The target was a DUF4440 domain-containing protein.

Target sequence: MRPTERLALVLLALAPCAPGPLHAQAPAQAAAIDEAAEKAAIRTVIADMEKAWNRGDFRGYMEGFENPGVVFVSRGRFQRDWQGTLDHYIRDYGGSVERRGTLHFYDVQVEMLAPDAAQLISRFHLDRPDTPQYGINTRLMRKIDGRWVIALNHVSAVETPDPEDPVASHR

Starting minibinder sequence: MSKRRILDFEEFLRAYLEAEREDSTDNITEDNYDEAEVRRAYKKYKKALKKGGSGVSGLSYASLILYLFFLNI

A model of the two together, with the target as the first chain:
Amino acid sequence: MRPTERLALVLLALAPCAPGPLHAQAPAQAAAIDEAAEKAAIRTVIADMEKAWNRGDFRGYMEGFENPGVVFVSRGRFQRDWQGTLDHYIRDYGGSVERRGTLHFYDVQVEMLAPDAAQLISRFHLDRPDTPQYGINTRLMRKIDGRWVIALNHVSAVETPDPEDPVASHR
Amino acid sequence: MSKRRILDFEEFLRAYLEAEREDSTDNITEDNYDEAEVRRAYKKYKKALKKGGSGVSGLSYASLILYLFFLNI
């Protein structure tokens, strides 16, 4: 990949591109984005991932992520890519329901940033008998080729839920 | 299931750093690791192994450490 991509970004900031309309009241070029429908589609991605995990379908879980471009971050580190993450789940979480655990995503909040980009923040609970985990996912969603996928996933995980986590009040 | 031997800290450190390198692209070594982090993980590792739950049975030491500490859901 050539470094001209960075120069193009700088040049776009400096170059007066002449798209059709130049003022804030530019005519609509396409139908308005149905924000509620896009948010529903994004929430469906998360729900489908949860279902896939809970039936032991790690590849189905990974279909929620941009392949190969997803970035995983946790514990102050960049983690392995899409394929490496799948391999890790199969090797280290496969083989039993107890090792895999039961996954729940909840308190899902979606904010549209652009017609093809959204911020998603949610809580998670991984219910495992040995080492349950709780926390927050912060995700950048992108619409690529008509599909919403996770392009960036940051996990903040703890072993004891914070007091404001709804799962703590049901203990 | 056979009971696993509890690694000493130096053995655990080597296995932990191997797991770290498998989990991430960062190059964490014996020369630059966060000792406080690894000692906290070691305490948790010993506690988990003494408890002996079915979720930890049958894993290699590297896989056990990845299972215990390197979740990226």
């Amino acid at each position: 990949m050539r470094p001209t991509e960075r120069l193009a970004l700088v040049l776009l900031a400096l170059a007066p591109c002449a798209p059709g309309p130049l003022h804030a009241q530019a005519p609509a070029q396409a139908a308005a984005i149905d924000e509620a429908a896009e948010k529903a589609a994004i929430r469906t991605v998360i729900a489908d991932m949860e279902k896939a995990w809970n039936r032991g379908d790690f590849r189905g879980y990974m279909e929620g992520f941009e392949n190969p471009g997803v970035v995983f971050v946790s514990r102050g580190r960049f983690q392995r890519d899409w394929q490496g993450t799948l391999d890790h789940y199969i090797r280290d979480y496969g083989g039993s329901v107890e090792r895999r655990g039961t996954l729940h995503f909840y308190d899902v909040q979606v904010e549209m940033l652009a017609p093809d980009a959204a911020q998603l923040i949610s809580r998670f609970h991984l219910d495992r008998p040995d080492t349950p985990q709780y926390g927050i996912n912060t995700r950048l969603m992108r619409k690529i080729d008509g599909r919403w996928v996770i392009a960036l996933n940051h996990v903040s995980a703890v072993e004891t839920p914070d007091p404001e986590d709804p799962v703590a009040s049901h203990r | 299931m056979s009971k696993r031997r509890i690694l000493d800290f130096e053995e655990f450190l080597r296995a932990y750093l191997e797991a770290e390198r498998e989990d991430s692209t960062d190059n964490i070594t014996e020369d630059n690791y966060d000792e406080a982090e690894v000692r906290r993980a070691y305490k948790k590792y010993k506690k988990a192994l003494k408890k002996g739950g079915s979720g930890v049975s049958g894993l290699s030491y590297a896989s056990l450490i990845l299972y215990l500490f390197f979740l990226n859901i």

Every structure and outcome below reflects a computational prediction of the interface, not a laboratory measurement.

## Candidate 1: G55Y

When G55Y was introduced into the starting design, predicted binding was left essentially unchanged. G55, in a binder loop, had made a backbone hydrogen bond to the target's D130. The tyrosine instead rested against target P129 and D130, while binder L66 lost contact with target H88. Trading a hydrogen bond for ring packing apparently brought no net gain, and the starting design remained the running best.

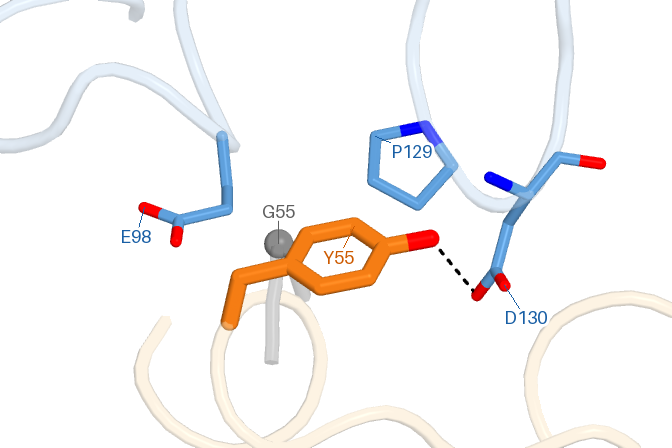
G55Y, with the old residue in gray, the new one in orange, and target E98, P129 and D130 in blue. In every panel, a dashed line is a polar contact in that particular model; a bond that most other predictions lack is treated as absent in the text.

## Candidate 2: F70I

All told, the F70I variant was predicted to bind about as well as the running best. F70, in the binder's C-terminal loop, had lain against target R75 and made a backbone hydrogen bond to target H88. Isoleucine kept the R75 contact but lost that bond. Nearby, binder I73 gained a backbone hydrogen bond to target Y89, and binder L71 parted from target L126. A branched hydrocarbon seemed an adequate substitute for the ring beside the arginine. The edit was not kept.

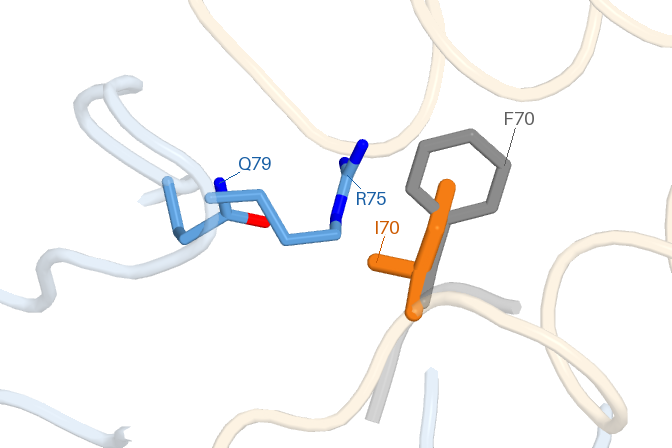
F70I, shown with target R75 and Q79.

## Candidate 3: L59A

The L59A edit was expected to leave the binder just as able to bind the target. The loop residue L59 had leaned on target R99, whereas the shorter alanine made no lasting contact with the target. Since removing this interaction cost nothing evident, it probably contributed little: a visible contact need not be an important one. The running best kept its leucine.

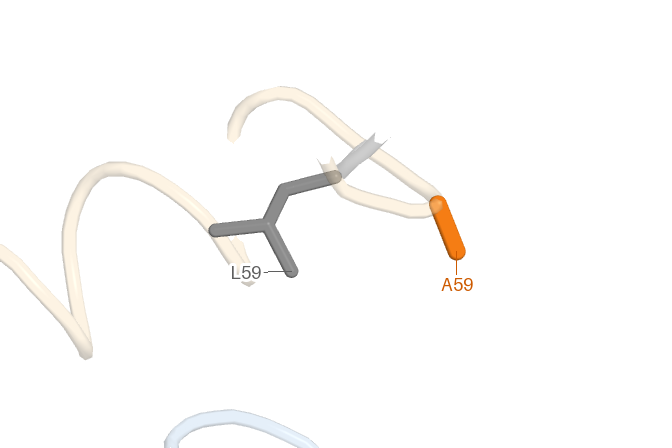
L59A, with the old binder laid onto the new pose and no target residue near enough to draw.

## Candidate 4: L59M and I73L

With the running best as the baseline, L59M and I73L together kept predicted affinity about level. Methionine preserved the loop's contact with target R99. At the binder's C-terminus, I73 had nestled among target W53, L103 and F105, with backbone hydrogen bonds to target N137 and N153. Leucine retained W53 and L103, exchanged F105 for target F124 and L126, and lost those bonds.

Elsewhere, target R75 gained a hydrogen bond with binder Y16 and lost its salt bridge with binder D23. Both edits conserved hydrophobic character, which may explain why the pair was tolerated. Neither was carried forward.

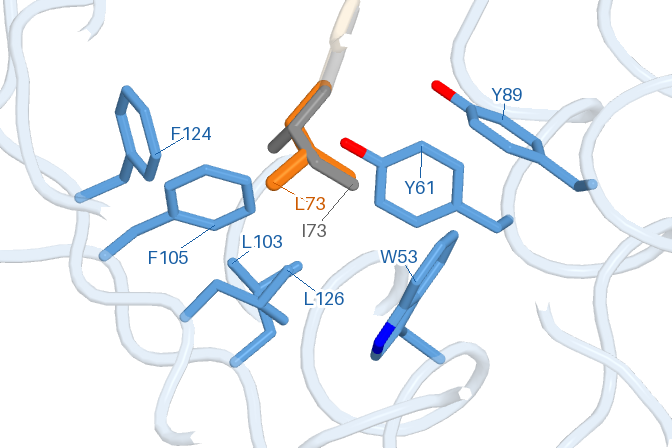
I73L, shown with target W53, Y61, Y89, L103, F105, F124 and L126.

## Candidate 5: L66A

The binder with L66A was a stronger predicted hit than the running best. In helix 3, L66 had touched target H88 and D92, and alanine reached only D92. Other contacts also disappeared: binder E20's packing against target R77, binder E37's salt bridge with target R75, and binder L71's contact with target L126.

These losses did not explain the improvement. One possibility was that a small side chain sat more comfortably than a bulky hydrophobic one against this polar stretch of target helix. L66A became part of the running best.

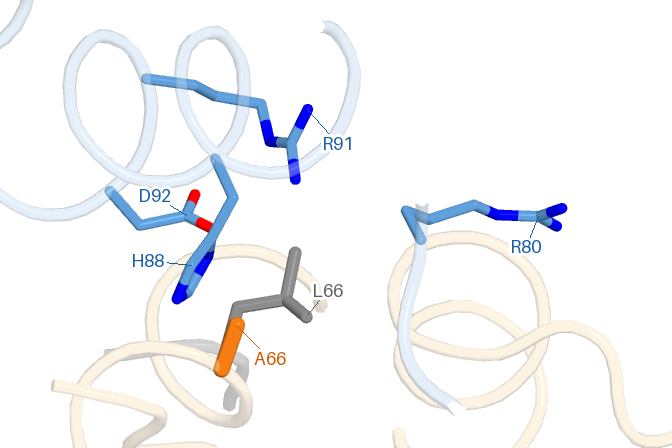
L66A, shown with target R80, H88, R91 and D92.

## Candidate 6: I28W

When I28W was introduced into the running best, modelled binding was weakened. I28, in the loop after the binder's first helix, had rested on target R77, but tryptophan found no stable partner on the target. Binder R21 and S24 also lost their backbone hydrogen bonds to target R80, although binder E20 and N72 gained packing against target R77 and Q79, respectively. The large indole probably could not fit where isoleucine had, and so disturbed the neighboring backbone. The edit was dropped.

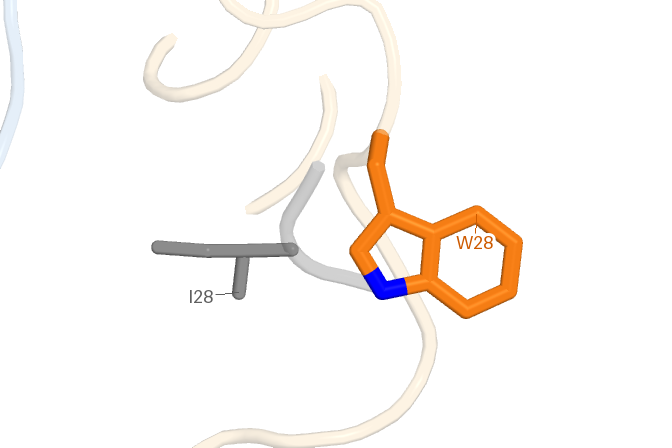
I28W, with the old binder superposed on the new pose and no target residue close enough to show.

## Candidate 7: F70D

All told, the F70D variant was predicted to bind the target more weakly. Phenylalanine's packing against target R75 and its backbone hydrogen bond to target H88 both vanished, and the aspartate only grazed target Y93. Binder D23 and S24 also lost hydrogen bonds to target Q79 and R80, despite some gains elsewhere.

An acid might have seemed a natural partner for R75, yet it formed no salt bridge. Because isoleucine had lost the H88 bond without penalty, the loss of nonpolar bulk was the likelier cause. F70 stayed in the running best.

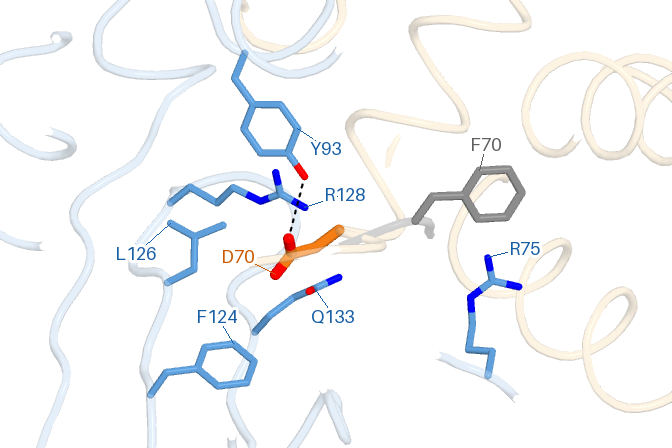
F70D, shown with target R75, Y93, F124, L126, R128 and Q133.

## Candidate 8: L68F

The L68F edit was expected to leave the binder's hold on the target much as it was. In helix 3, leucine and phenylalanine each lay against target T131, and no other contacts changed. The aromatic ring found no additional partner, so its extra size apparently offered nothing. The edit was not adopted.

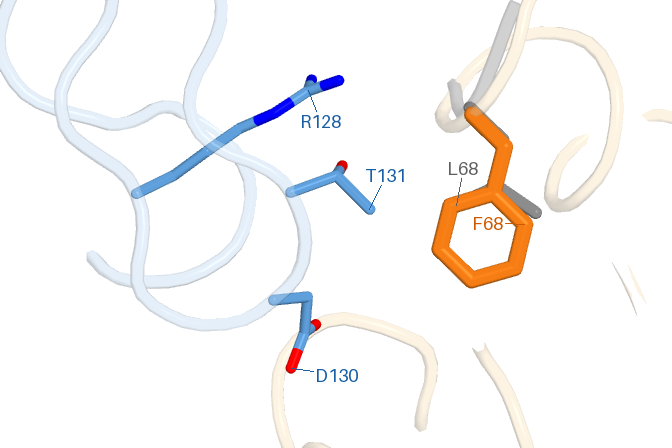
L68F, shown with target R128, D130 and T131.

## Candidate 9: E20M and D23G

Relative to the running best, E20M and D23G together lowered predicted affinity sharply. Both removed acidic side chains from the binder's first helix. E20 had formed salt bridges with target R75 and R77, whereas methionine merely lay against R77. D23 had made a salt bridge with R75 and a hydrogen bond to target Q79, and glycine retained only the main-chain hydrogen bond with target R80. Binder S24 lost its backbone bond to R80 as well.

Stripping negative charge from beside these arginines was a plausible cause, and glycine may also have loosened the helix. The paired edits did not reveal which mattered more, and both were discarded.

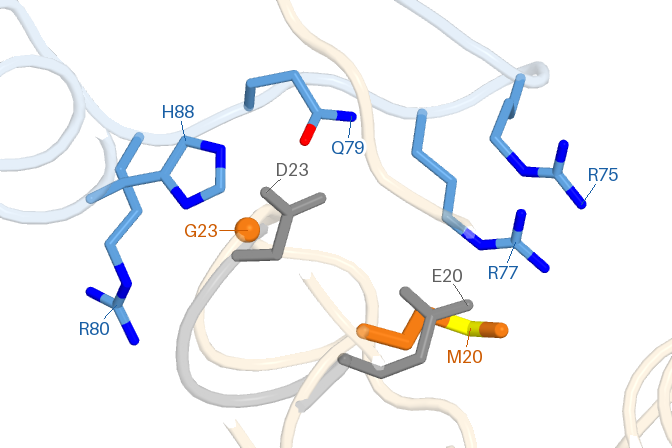
D23G and E20M, shown with target R75, R77, Q79, R80 and H88.

## Candidate 10: D23H and F70W

The binder with D23H and F70W was predicted to be a hit comparable to the running best. In helix 1, histidine gave up aspartate's links to target R75 and Q79 but kept the main-chain bond with R80, while touching target H88 and hydrogen bonding to target R91. In the terminal loop, tryptophan preserved phenylalanine's contacts and added hydrogen bonds to target Q79 and, through the backbone, Y93.

Target R75 also picked up binder Y16 and E37 as partners. The charge at binder position 23 thus looked replaceable, at least with E20 present and other contacts compensating. Neither edit was retained.

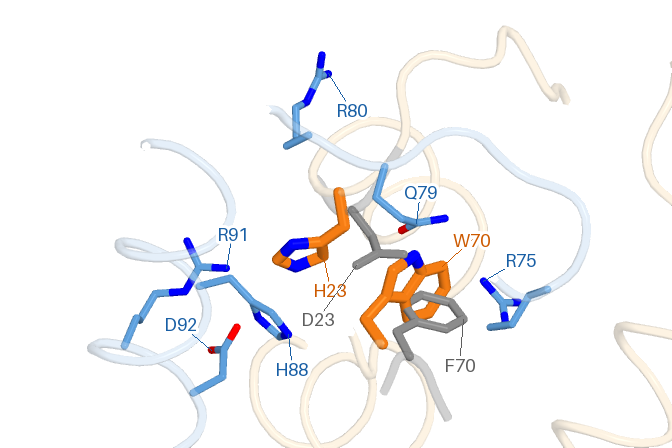
D23H and F70W, shown with target R75, Q79, R80, H88, R91 and D92.

## Candidate 11: R21T

When R21T was introduced, computed binding was essentially unchanged. This helix 1 position made a backbone hydrogen bond to target R80 with either residue, which probably explained why the side chain mattered little. Contacts gained by binder E20, E37 and N72 brought no evident benefit. The running best still carried L66A alone.

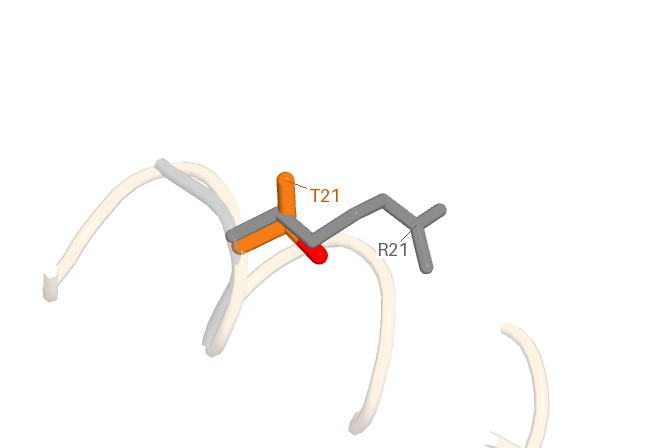
R21T, with no target residue near enough to be drawn.

## Candidate 12: A48F

Overall, the A48F variant was predicted to bind the target more strongly. A48, in helix 2, had scarcely reached target T131, while phenylalanine settled against both D130 and T131. Binder S54 gained hydrogen bonds to target D130, and binder E37 regained its salt bridge with target R75.

The ring appeared to fill a gap between the helix and this target loop. Unlike L68F, which enlarged a residue already in contact, this edit created packing where there had been almost none. A48F joined the running best.

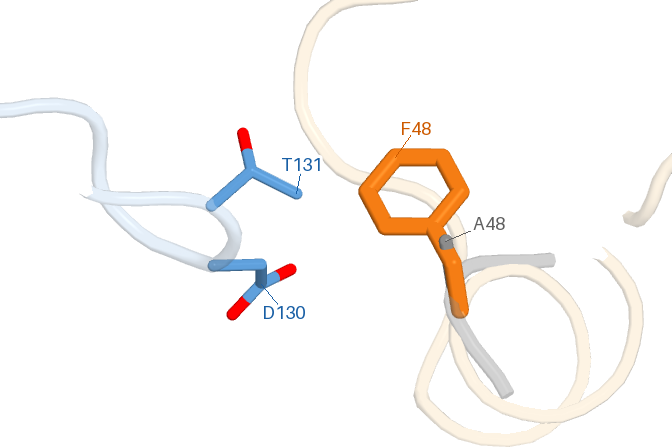
A48F, shown with target D130 and T131.

## Candidate 13: D23T and G55A

Together, D23T and G55A were expected to leave the binder better able to bind the target. In helix 1, threonine lost aspartate's interactions with target R75 and Q79, kept the main-chain bond with target R80, and came to rest against target H88. Binder E22 gained a salt bridge with target R91, and binder E20 packed against target R77.

The loop residue G55 had by then been making backbone hydrogen bonds to target E98 and R99. Alanine kept only the latter, and binder S54 released target D130. The new contacts around helix 1 may have outweighed the losses, or alanine may have stiffened the loop, but neither edit could be credited alone. Both were carried forward.

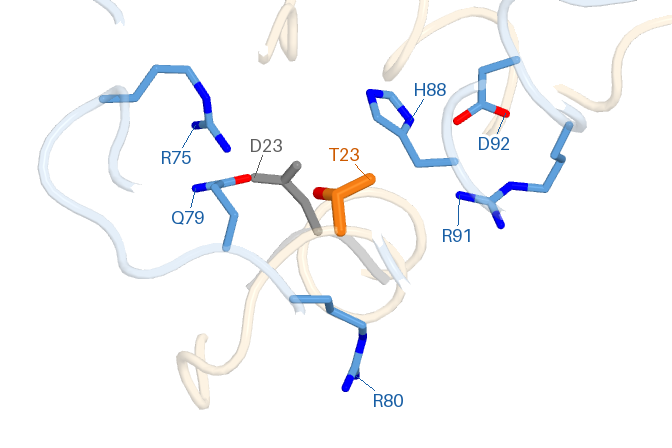
D23T, shown with target R75, Q79, R80, H88, R91 and D92.

## Candidate 14: D26S and G53S

With the running best as the baseline, D26S and G53S raised predicted affinity. Both lay in binder loops. D26 had pressed against target R77, whereas serine only brushed R77 and F78. Binder G53 had lacked a consistent partner, but serine there touched target D130 and hydrogen bonded to it. Binder K51 also gained a hydrogen bond to the D130 backbone.

A small hydroxyl-bearing residue suited that acidic loop, making the new bonds a plausible explanation, although the edits were not tested separately. Both entered the running best.

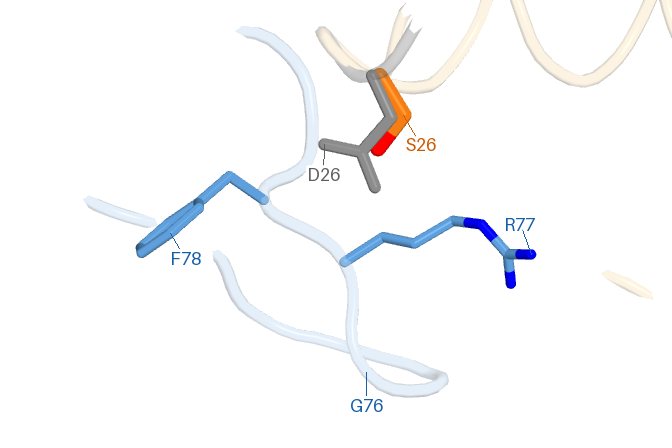
D26S, shown with target G76, R77 and F78.

## Candidate 15: S63W

The binder with S63W was a weaker predicted hit than the running best. S63, in helix 3, had hydrogen bonded to target D92. Tryptophan replaced that bond with packing across target H88, R91 and D92. Binder Y67 and L71 gained contacts, but binder A66 parted from D92, binder F70 lost its backbone bond to H88, and binder I28 left target R77.

Consistent with L66A, bulk seemed unwelcome against this polar target helix, and broader packing apparently did not repay the lost interactions. The edit was rejected.

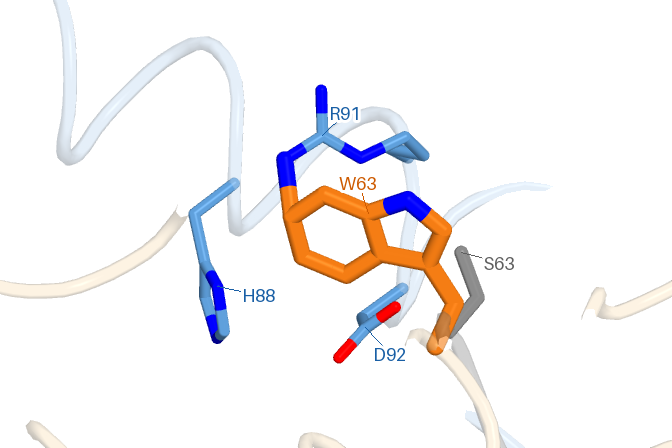
S63W, shown with target H88, R91 and D92.

## The overall best and what the predictions favored

Candidate 14 was the overall best, combining D26S and G53S with the earlier L66A, A48F, D23T and G55A. Its predicted binding was far better than the starting design's, and its interface was modelled with confidence.

Final sequence: MSKRRILDFEEFLRAYLEAERETSTSNITEDNYDEAEVRRAYKKYKKFLKKGSSAVSGLSYASLIAYLFFLNI

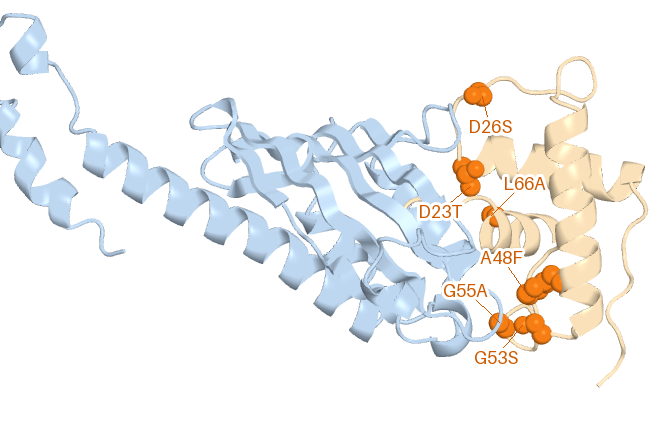
The final complex, with the target in pale blue, the binder in pale orange, and side chains that differ from the start as orange spheres.

The predictions favored acidic binder residues facing the target's arginines: E20 with R75 and R77, E37 with R77, and E22 with R91. Alongside them, the backbone at binder positions 21 to 23 and 25 hydrogen bonded to target R80 and F78. Position 23 did not need a charge, since histidine and threonine were each accommodated within paired edits.

At the binder's C-terminus, the favored designs were largely hydrophobic. Position 70 offered a sizeable nonpolar side chain to target R75, L71 met target Y93 and F124, and I73 sat among target W53, Y61, L103 and F124. Toward the target's D130 and T131 loop, the predictions favored phenylalanine over alanine at binder position 48, with hydrogen bonds from binder K51 and S53 possibly helping. Opposite target D92, they favored small residues, serine at binder position 63 and alanine at 66.

The changes to avoid, by these predictions, were tryptophan at binder position 28 or 63, aspartate at 70, and the combined replacement of the acids at 20 and 23 with methionine and glycine.